The starting design was a nanobody directed at an Excalibur calcium-binding domain-containing protein from Deinococcus. Everything said here about structures and binding comes from computed predictions, not from measurement.

Target sequence: MHRLIRPLLPLLLCGAAHATPAWVMPVTKLYPVPNQTSAPVRTLNARTALNLNRCYALWCDVQFGATRGWILRAAVNTTGDCRRLVPLGLKDLRRTEAAYHTSRDPNRNGVACEPMDRPLLGR

Starting nanobody: QVQLVESGGGLVRTGGSLRLSCAASGSDLSNSVFKWYRQAPGLQREWIATIISDDLSFYASSVEGRFTGSRENEETVYLYLNNLEPEDTAVYYCEVELAATYRDYWGQGTQVTVSS

The two are predicted to dock like this:
Amino acid sequence: MHRLIRPLLPLLLCGAAHATPAWVMPVTKLYPVPNQTSAPVRTLNARTALNLNRCYALWCDVQFGATRGWILRAAVNTTGDCRRLVPLGLKDLRRTEAAYHTSRDPNRNGVACEPMDRPLLGR
Amino acid sequence: QVQLVESGGGLVRTGGSLRLSCAASGSDLSNSVFKWYRQAPGLQREWIATIISDDLSFYASSVEGRFTGSRENEETVYLYLNNLEPEDTAVYYCEVELAATYRDYWGQGTQVTVSS
Repeated sequence: MHRLIRPLLPLLLCGAAHATPAWVMPVTKLYPVPNQTSAPVRTLNARTALNLNRCYALWCDVQFGATRGWILRAAVNTTGDCRRLVPLGLKDLRRTEAAYHTSRDPNRNGVACEPMDRPLLGR
Repeated sequence: QVQLVESGGGLVRTGGSLRLSCAASGSDLSNSVFKWYRQAPGLQREWIATIISDDLSFYASSVEGRFTGSRENEETVYLYLNNLEPEDTAVYYCEVELAATYRDYWGQGTQVTVSS
């Protein structure tokens, strides 16, 4: 009697599911463009929840209510491990960044979520 | 260590066009953001564009509709300057922001001169 092998459900994350729950740790300015000299749209209180689209370099594209804007990456945190964080651009995180945690820094070199992580003492 | 070289500046008449290039080398630039600035004599350096990709770019109001950025690959961006006016005369600088090194890198600048 053959046992039916259940095929793995192809639950691929759709590209339209860019809205990742996130929050800012410190009081943070929300900008209309990824440029520090632009006038901020508003100031977000510490621990304000928002949706994260993706980070580029040190900027994160976010949605706060009806407002899409940009915040400095250093302020942003979300749930999950580096498999979730790296595709979002939350990679090479320094100890001073909100998303840094020792659980995300397995080689303990002070940089969390390094892509293609090497064993300890990345020389 | 990232090195940036701007090129493509020169002398052009009012209403003319130029293409500026910025070539970066020396690091992995896969998650980087390029910016263009300009500085006219006696003025402060002015942000004019941020280029993440062809579909994700931002412009200062002073140049929006006339200047267009593009990103050929991870290492090279262009800035197309159209309908140039004498007030566009400046040294144009490229900057790249890179999370892996937590630093900004700048080129030497390229001169754009617009004559009547």

Residues are numbered sequentially along each chain, not by an antibody scheme.

The nanobody sat with CDR2 against two aromatic residues of the target: its Ile52 and Leu56 both met Tyr56 and Trp70, while its Phe58 covered the target's Val33, Pro34 and Trp70. From CDR1, Asn31 lay against the target's Lys91, Val33 touched the target's Tyr56 and Ala57, and Lys35 hydrogen-bonded to the backbone of the target's Pro34. Framework Trp47 rested on the target's Asn35. In CDR3, Ala99 touched the target's Ala57, the Ala100 backbone bonded to the target's Arg94, and Tyr102 leaned on the target's Leu58 and Arg94.

## Variant 1: F58Y+T101I+Y102F

F58Y+T101I+Y102F was predicted to bind far worse than the starting design, and could not be placed reliably on the target. The mutations added a hydroxyl to the ring covering the target's Val33, Pro34 and Trp70, removed one from the ring beside its Leu58 and Arg94, and enlarged a residue that had only grazed Arg94. Their effects could not be separated.

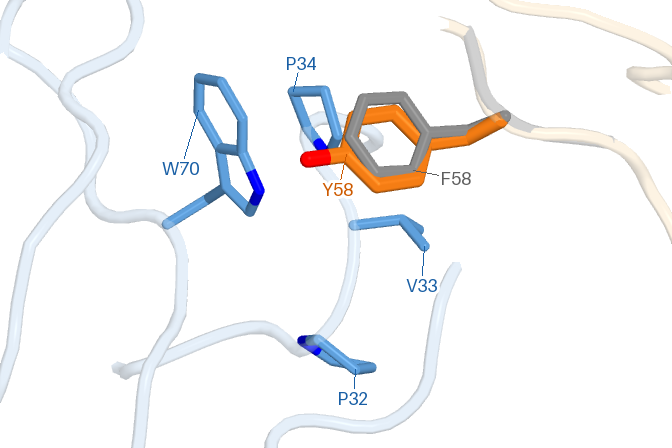
F58Y is overlaid on the earlier pose near the target's Val33, Pro34 and Trp70, with the old side chain gray, the new one orange and target residues blue. Here and below, any dashes link polar atoms that lie close in one sampled model; the text counts only contacts that most of the models share.

## Variant 2: A99G

With A99G, computed binding went up, and this became the running best. Ala99 had touched the target's Ala57; Gly99 instead made a backbone hydrogen bond to the target's Arg73. The binder's Asn31 also gained a hydrogen bond to Arg54, and its Ala100 reached Asp92. Losing the methyl group may have let CDR3 settle closer or bend more freely.

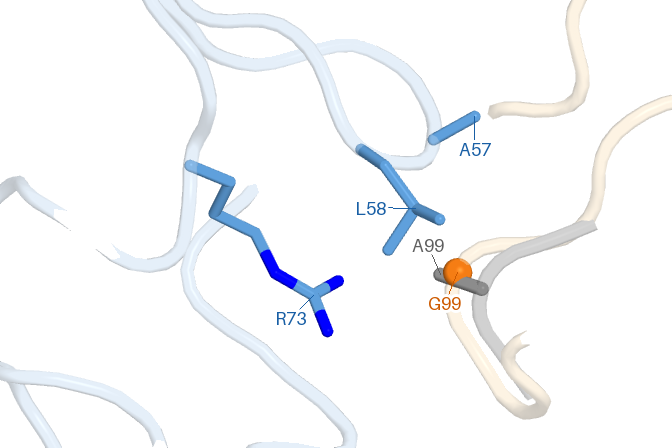
A99G is shown with the target's Ala57, Leu58 and Arg73.

## Variant 3: L56V

L56V was computed to be highly unfavorable and left no dependable binding mode. Valine is nonpolar like leucine, but shorter and branched nearer the backbone. It probably could not reach the target's Tyr56 and Trp70 as the binder's Leu56 had.

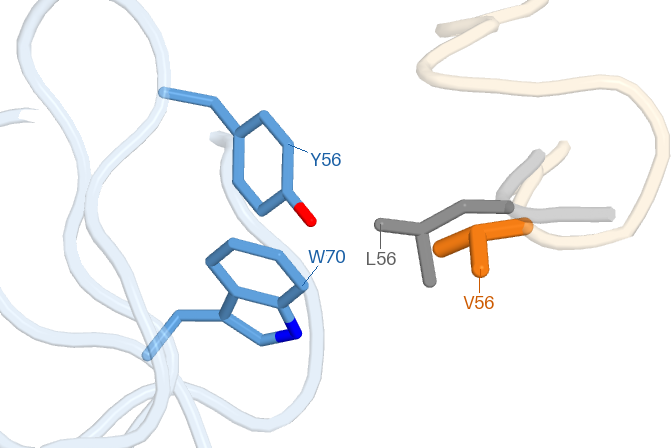
L56V is shown beside the target's Tyr56 and Trp70.

## Variant 4: F58I

The modelled interface deteriorated sharply with F58I, and the binder's position became uncertain. Phe58 had spread a flat ring across the target's Val33, Pro34 and Trp70. Isoleucine kept the hydrophobicity, so the ring's size and shape were probably what mattered.

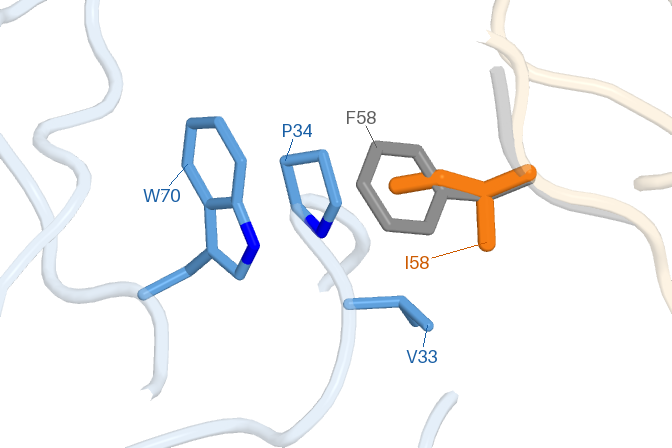
F58I is overlaid on the earlier pose with the target's Val33, Pro34 and Trp70.

## Variant 5: N31F+K35W+F58V

N31F+K35W+F58V was predicted to destabilize the complex severely, and no trustworthy arrangement emerged. Large rings replaced the side chains that had hydrogen-bonded to the target's Arg54 and Pro34 backbone, while the binder's Phe58 shrank to valine. After F58I, that last mutation was a plausible cause, though it was not isolated.

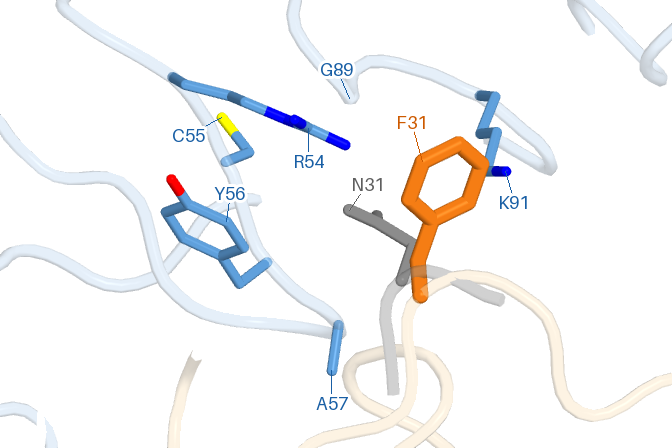
N31F is overlaid on the earlier pose near the target's Arg54, Ala57 and Lys91.

## Variant 6: K35F

K35F was predicted to bind far better and became the running best. Lysine's hydrogen bond to the target's Pro34 backbone disappeared, and phenylalanine only brushed the target's Pro34 and Trp59. The binder's Thr50 now bonded to that backbone. Its Asn31 lost the bond to Arg54 and exchanged a backbone-to-backbone bond with the target's Ala57 for one made by its side chain. The ring's own contacts hardly explained so large a gain; the rearrangement around it may have contributed.

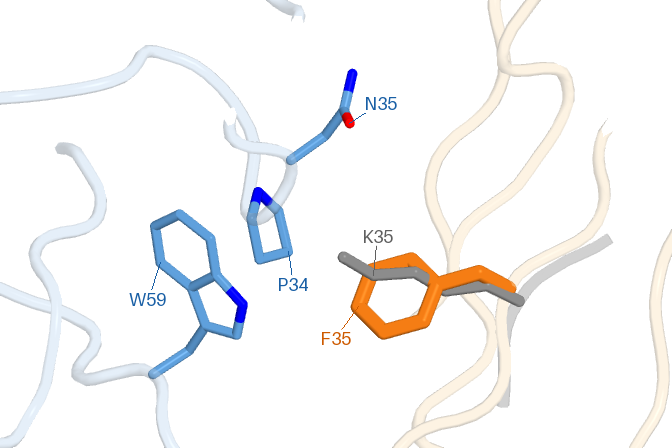
K35F is shown with the target's Pro34, Asn35 and Trp59.

## Variant 7: N31D

N31D improved the modelled interface and was carried forward. Aspartate kept the hydrogen bond to the target's Ala57 backbone and the contact with Lys91. A negative charge near that lysine may have helped, although the target's like-charged Asp92 was also close. In CDR3, Thr101 gained a backbone bond to the target's Arg94, while Ala100 lost touch with Asp92 and Tyr102 lost a hydrogen bond to the target's Glu97.

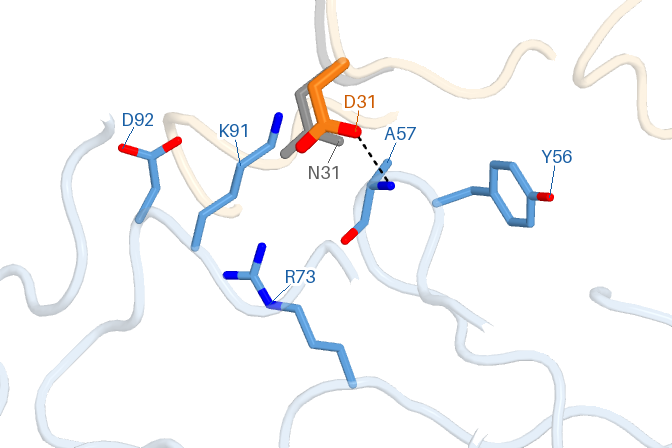
N31D is shown with the target's Ala57, Lys91 and Asp92.

## Variant 8: D54S

D54S left computed binding essentially unchanged, and the running best stayed as it was. Neither aspartate nor serine at this CDR2 position made a lasting contact with the target, which probably explains why removing the charge mattered so little.

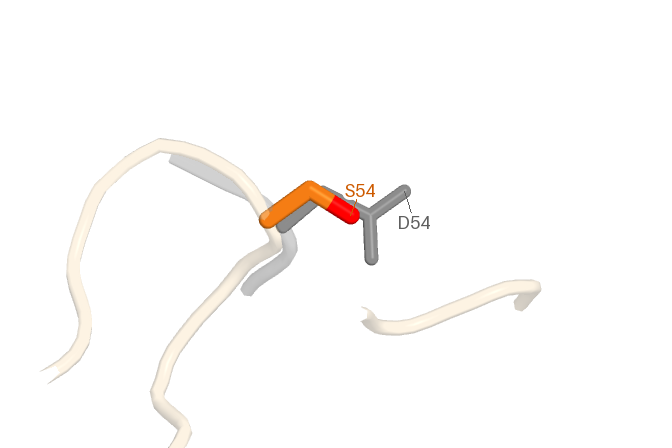
D54S is shown, with no target residue near enough to be drawn.

## Variant 9: F35K+S57T+D104S

F35K+S57T+D104S was predicted to stabilize the complex and became the running best. The restored Lys35 again hydrogen-bonded to the target's Pro34 backbone, whereas the binder's positions 57 and 104 stayed out of regular contact before and after. Since replacing this same lysine had earlier been very favorable, its value may depend on the surrounding sequence. None of the three mutations could be credited alone.

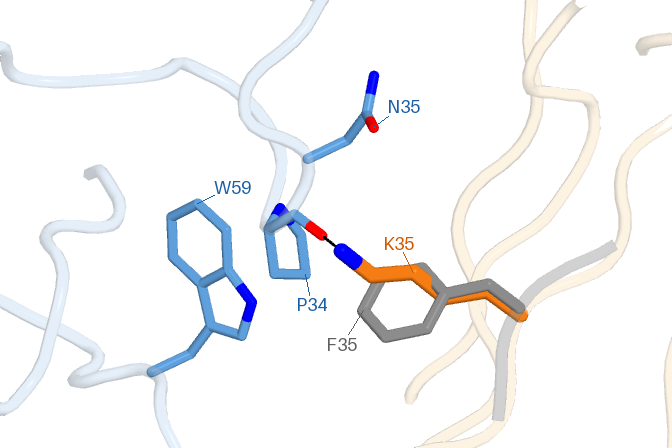
F35K is shown with the target's Pro34, Asn35 and Trp59.

## Variant 10: T50G+F58S+G99R

Computed binding fell steeply with T50G+F58S+G99R, and the nanobody adopted a different pose. Gly50 lost threonine's bond to the target's Pro34 backbone and merely skimmed its Tyr56. Ser58 left the target's Val33, Pro34 and Trp70 for Tyr56 and the Cys55 backbone. Arg99 gave up the bond to the target's Arg73, formed a salt bridge with Asp61, and lay against Trp70 and the like-charged Arg68. The new contacts apparently did not make up for the old.

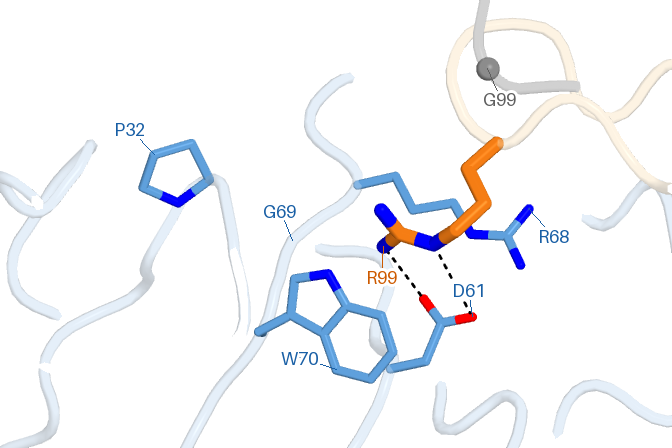
G99R is shown near the target's Asp61, Arg68 and Trp70, with the old binder overlaid on the new pose.

## Variant 11: D31R+I52V+L56S

D31R+I52V+L56S was predicted to bind much worse, with no credible placement. It put a positive charge where the binder had met the target's Lys91, and shortened both aliphatic residues lying on the target's Tyr56 and Trp70. Charge repulsion, lost nonpolar contact or both could have been responsible.

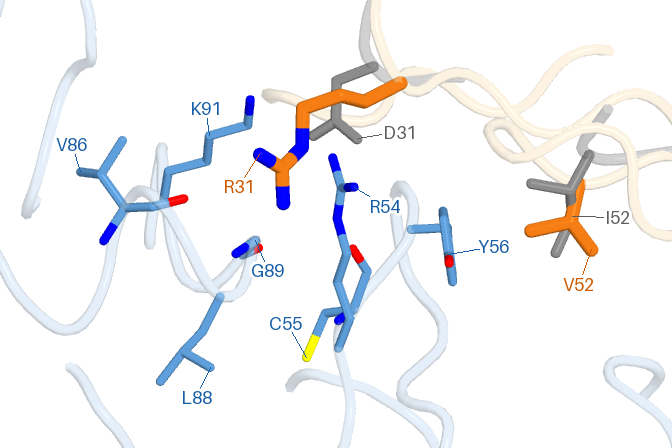
D31R and I52V are overlaid on the earlier pose near the target's Arg54, Tyr56 and Lys91.

## Variant 12: T50N+I52R+G99N

T50N+I52R+G99N was computed to be strongly unfavorable, and its pose was unresolved. A long, charged arginine replaced the isoleucine against the target's Tyr56 and Trp70. Asparagines replaced the threonine at the target's Pro34 and the glycine bonded to its Arg73. Any of these could have disturbed a close fit.

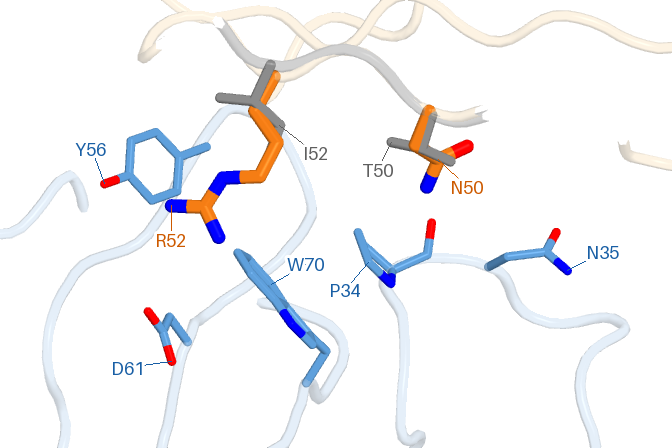
I52R and T50N are overlaid on the earlier pose near the target's Pro34, Tyr56 and Trp70.

## Variant 13: D31Y+V33L+I52F

With D31Y+V33L+I52F, the modelled interface deteriorated greatly and no convincing complex formed. All three side chains grew where the binder already touched the target's Tyr56 or Ala57. Crowding was a reasonable guess, but there were no reliable new contacts to confirm it.

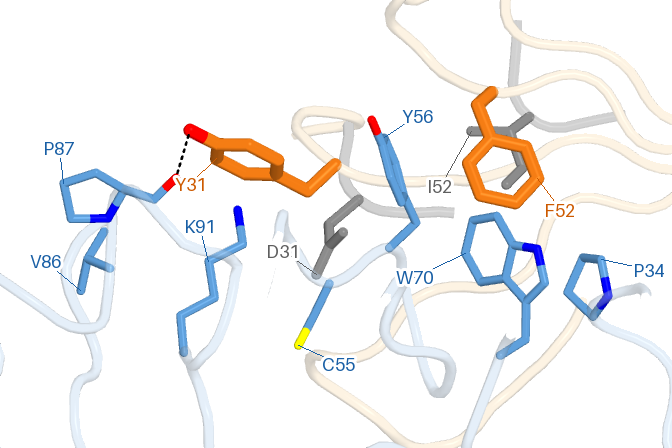
D31Y and I52F are shown with the target's Tyr56, Trp70 and Lys91.

## Variant 14: D31F

D31F was predicted to bind far worse. The phenylalanine touched the target's Arg54, Tyr56, Pro87, Gly89 and Lys91, and its backbone bonded to that of Ala57. The binder also gained a salt bridge from Asp28 to Lys91, a contact from Ala100 to Asp92, and a hydrogen bond from Tyr102 to the target's Glu97. However, its Lys35 lost the bond to Pro34, and its Trp47 left the target's Val33 and Asn35. Making room for the ring may have lifted the other edge of the interface.

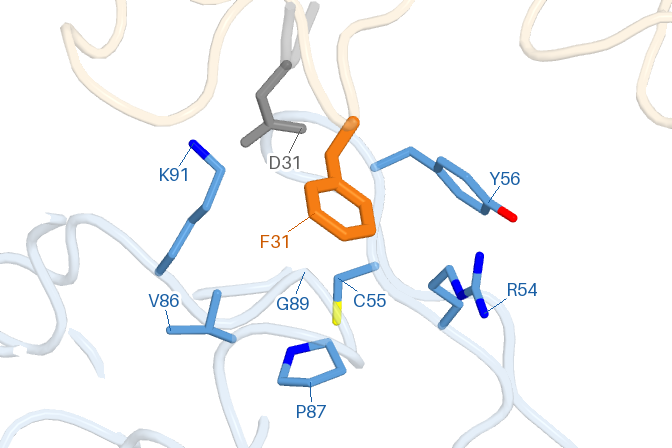
D31F is shown with the target's Arg54, Tyr56, Pro87 and Lys91.

## Variant 15: D31S+T50Y+Y102I

D31S+T50Y+Y102I was predicted to destabilize the complex greatly, leaving the binding mode undetermined. It removed the charge near the target's Lys91, put a bulky ring where threonine had bonded to Pro34, and took away the ring lying on the target's Leu58, Arg94 and Glu97. Which mattered most was unclear.

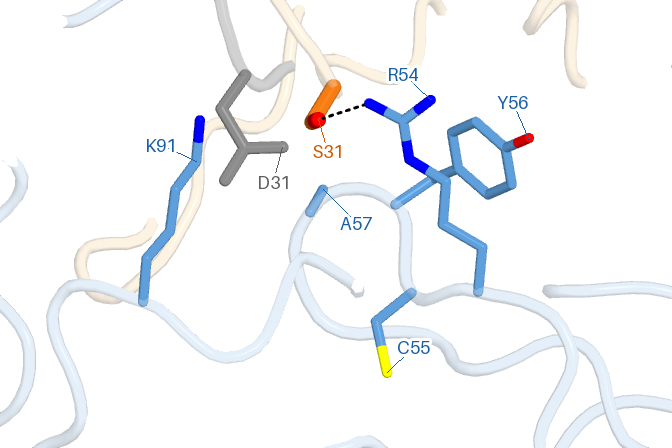
D31S is shown with the target's Arg54, Ala57 and Lys91.

## Variant 16: D31E

Computed binding went down with D31E. Glutamate formed salt bridges with the target's Arg54 and Lys91, but lacked aspartate's bond to the Ala57 backbone, and the binder's Gly99 lost its bond to Arg73. The charge was the same, so the extra length probably spoiled the fit.

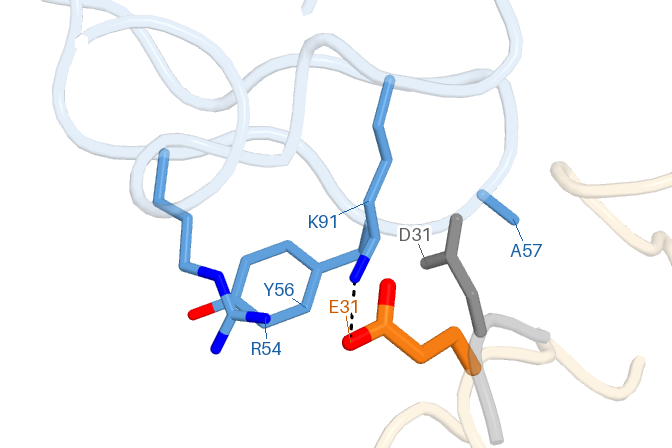
D31E is shown with the target's Arg54, Ala57 and Lys91.

## The overall best design

The best design was variant 9, which differed from the start by N31D+S57T+A99G+D104S, with lysine back at position 35. It was predicted to bind far better than the start, through a confidently modelled interface.

Final nanobody: QVQLVESGGGLVRTGGSLRLSCAASGSDLSDSVFKWYRQAPGLQREWIATIISDDLTFYASSVEGRFTGSRENEETVYLYLNNLEPEDTAVYYCEVELGATYRSYWGQGTQVTVSS

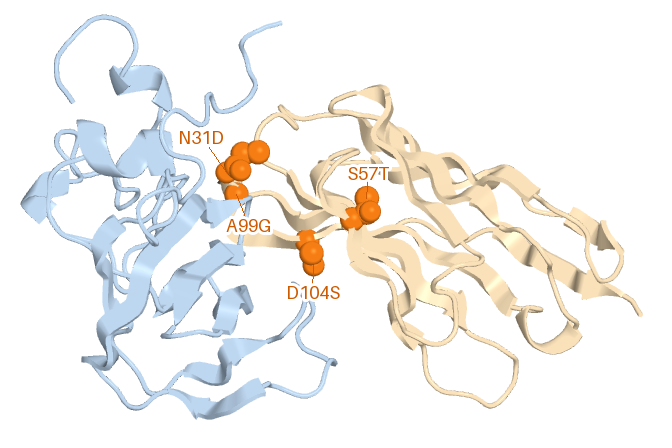
The whole final complex is shown with the target pale blue, the binder pale orange and side chains that differ from the start as orange spheres.

## What this target wants

The predictions favored a closely fitted nonpolar surface over the target's Tyr56, Trp70 and Pro34, supplied by the binder's Val33, Ile52, Leu56 and Phe58, with Trp47 alongside. The evidence was clearest for leucine at 56 and phenylalanine at 58, where even conservative single mutations were very costly.

Around this core, they favored hydrogen bonds involving backbone atoms. At binder position 31, short, acidic aspartate did best, reaching the target's Ala57 backbone beside Lys91. Thr50 and Lys35 both bonded to the target's Pro34 backbone, although phenylalanine also served well at 35. In CDR3, glycine at 99 allowed a bond to the target's Arg73, and the Ala100 and Thr101 backbones held Arg94. The binder's Glu97 bonded to the target's Trp59 and, with Tyr102, flanked Leu58, though Glu97 was never varied and Tyr102 only in combination.

The predictions argued against shortening the binder's Leu56, removing the ring at 58, or placing a longer or bulkier residue at 31. New salt bridges or broader contact at one spot did not improve computed binding when established contacts were lost elsewhere.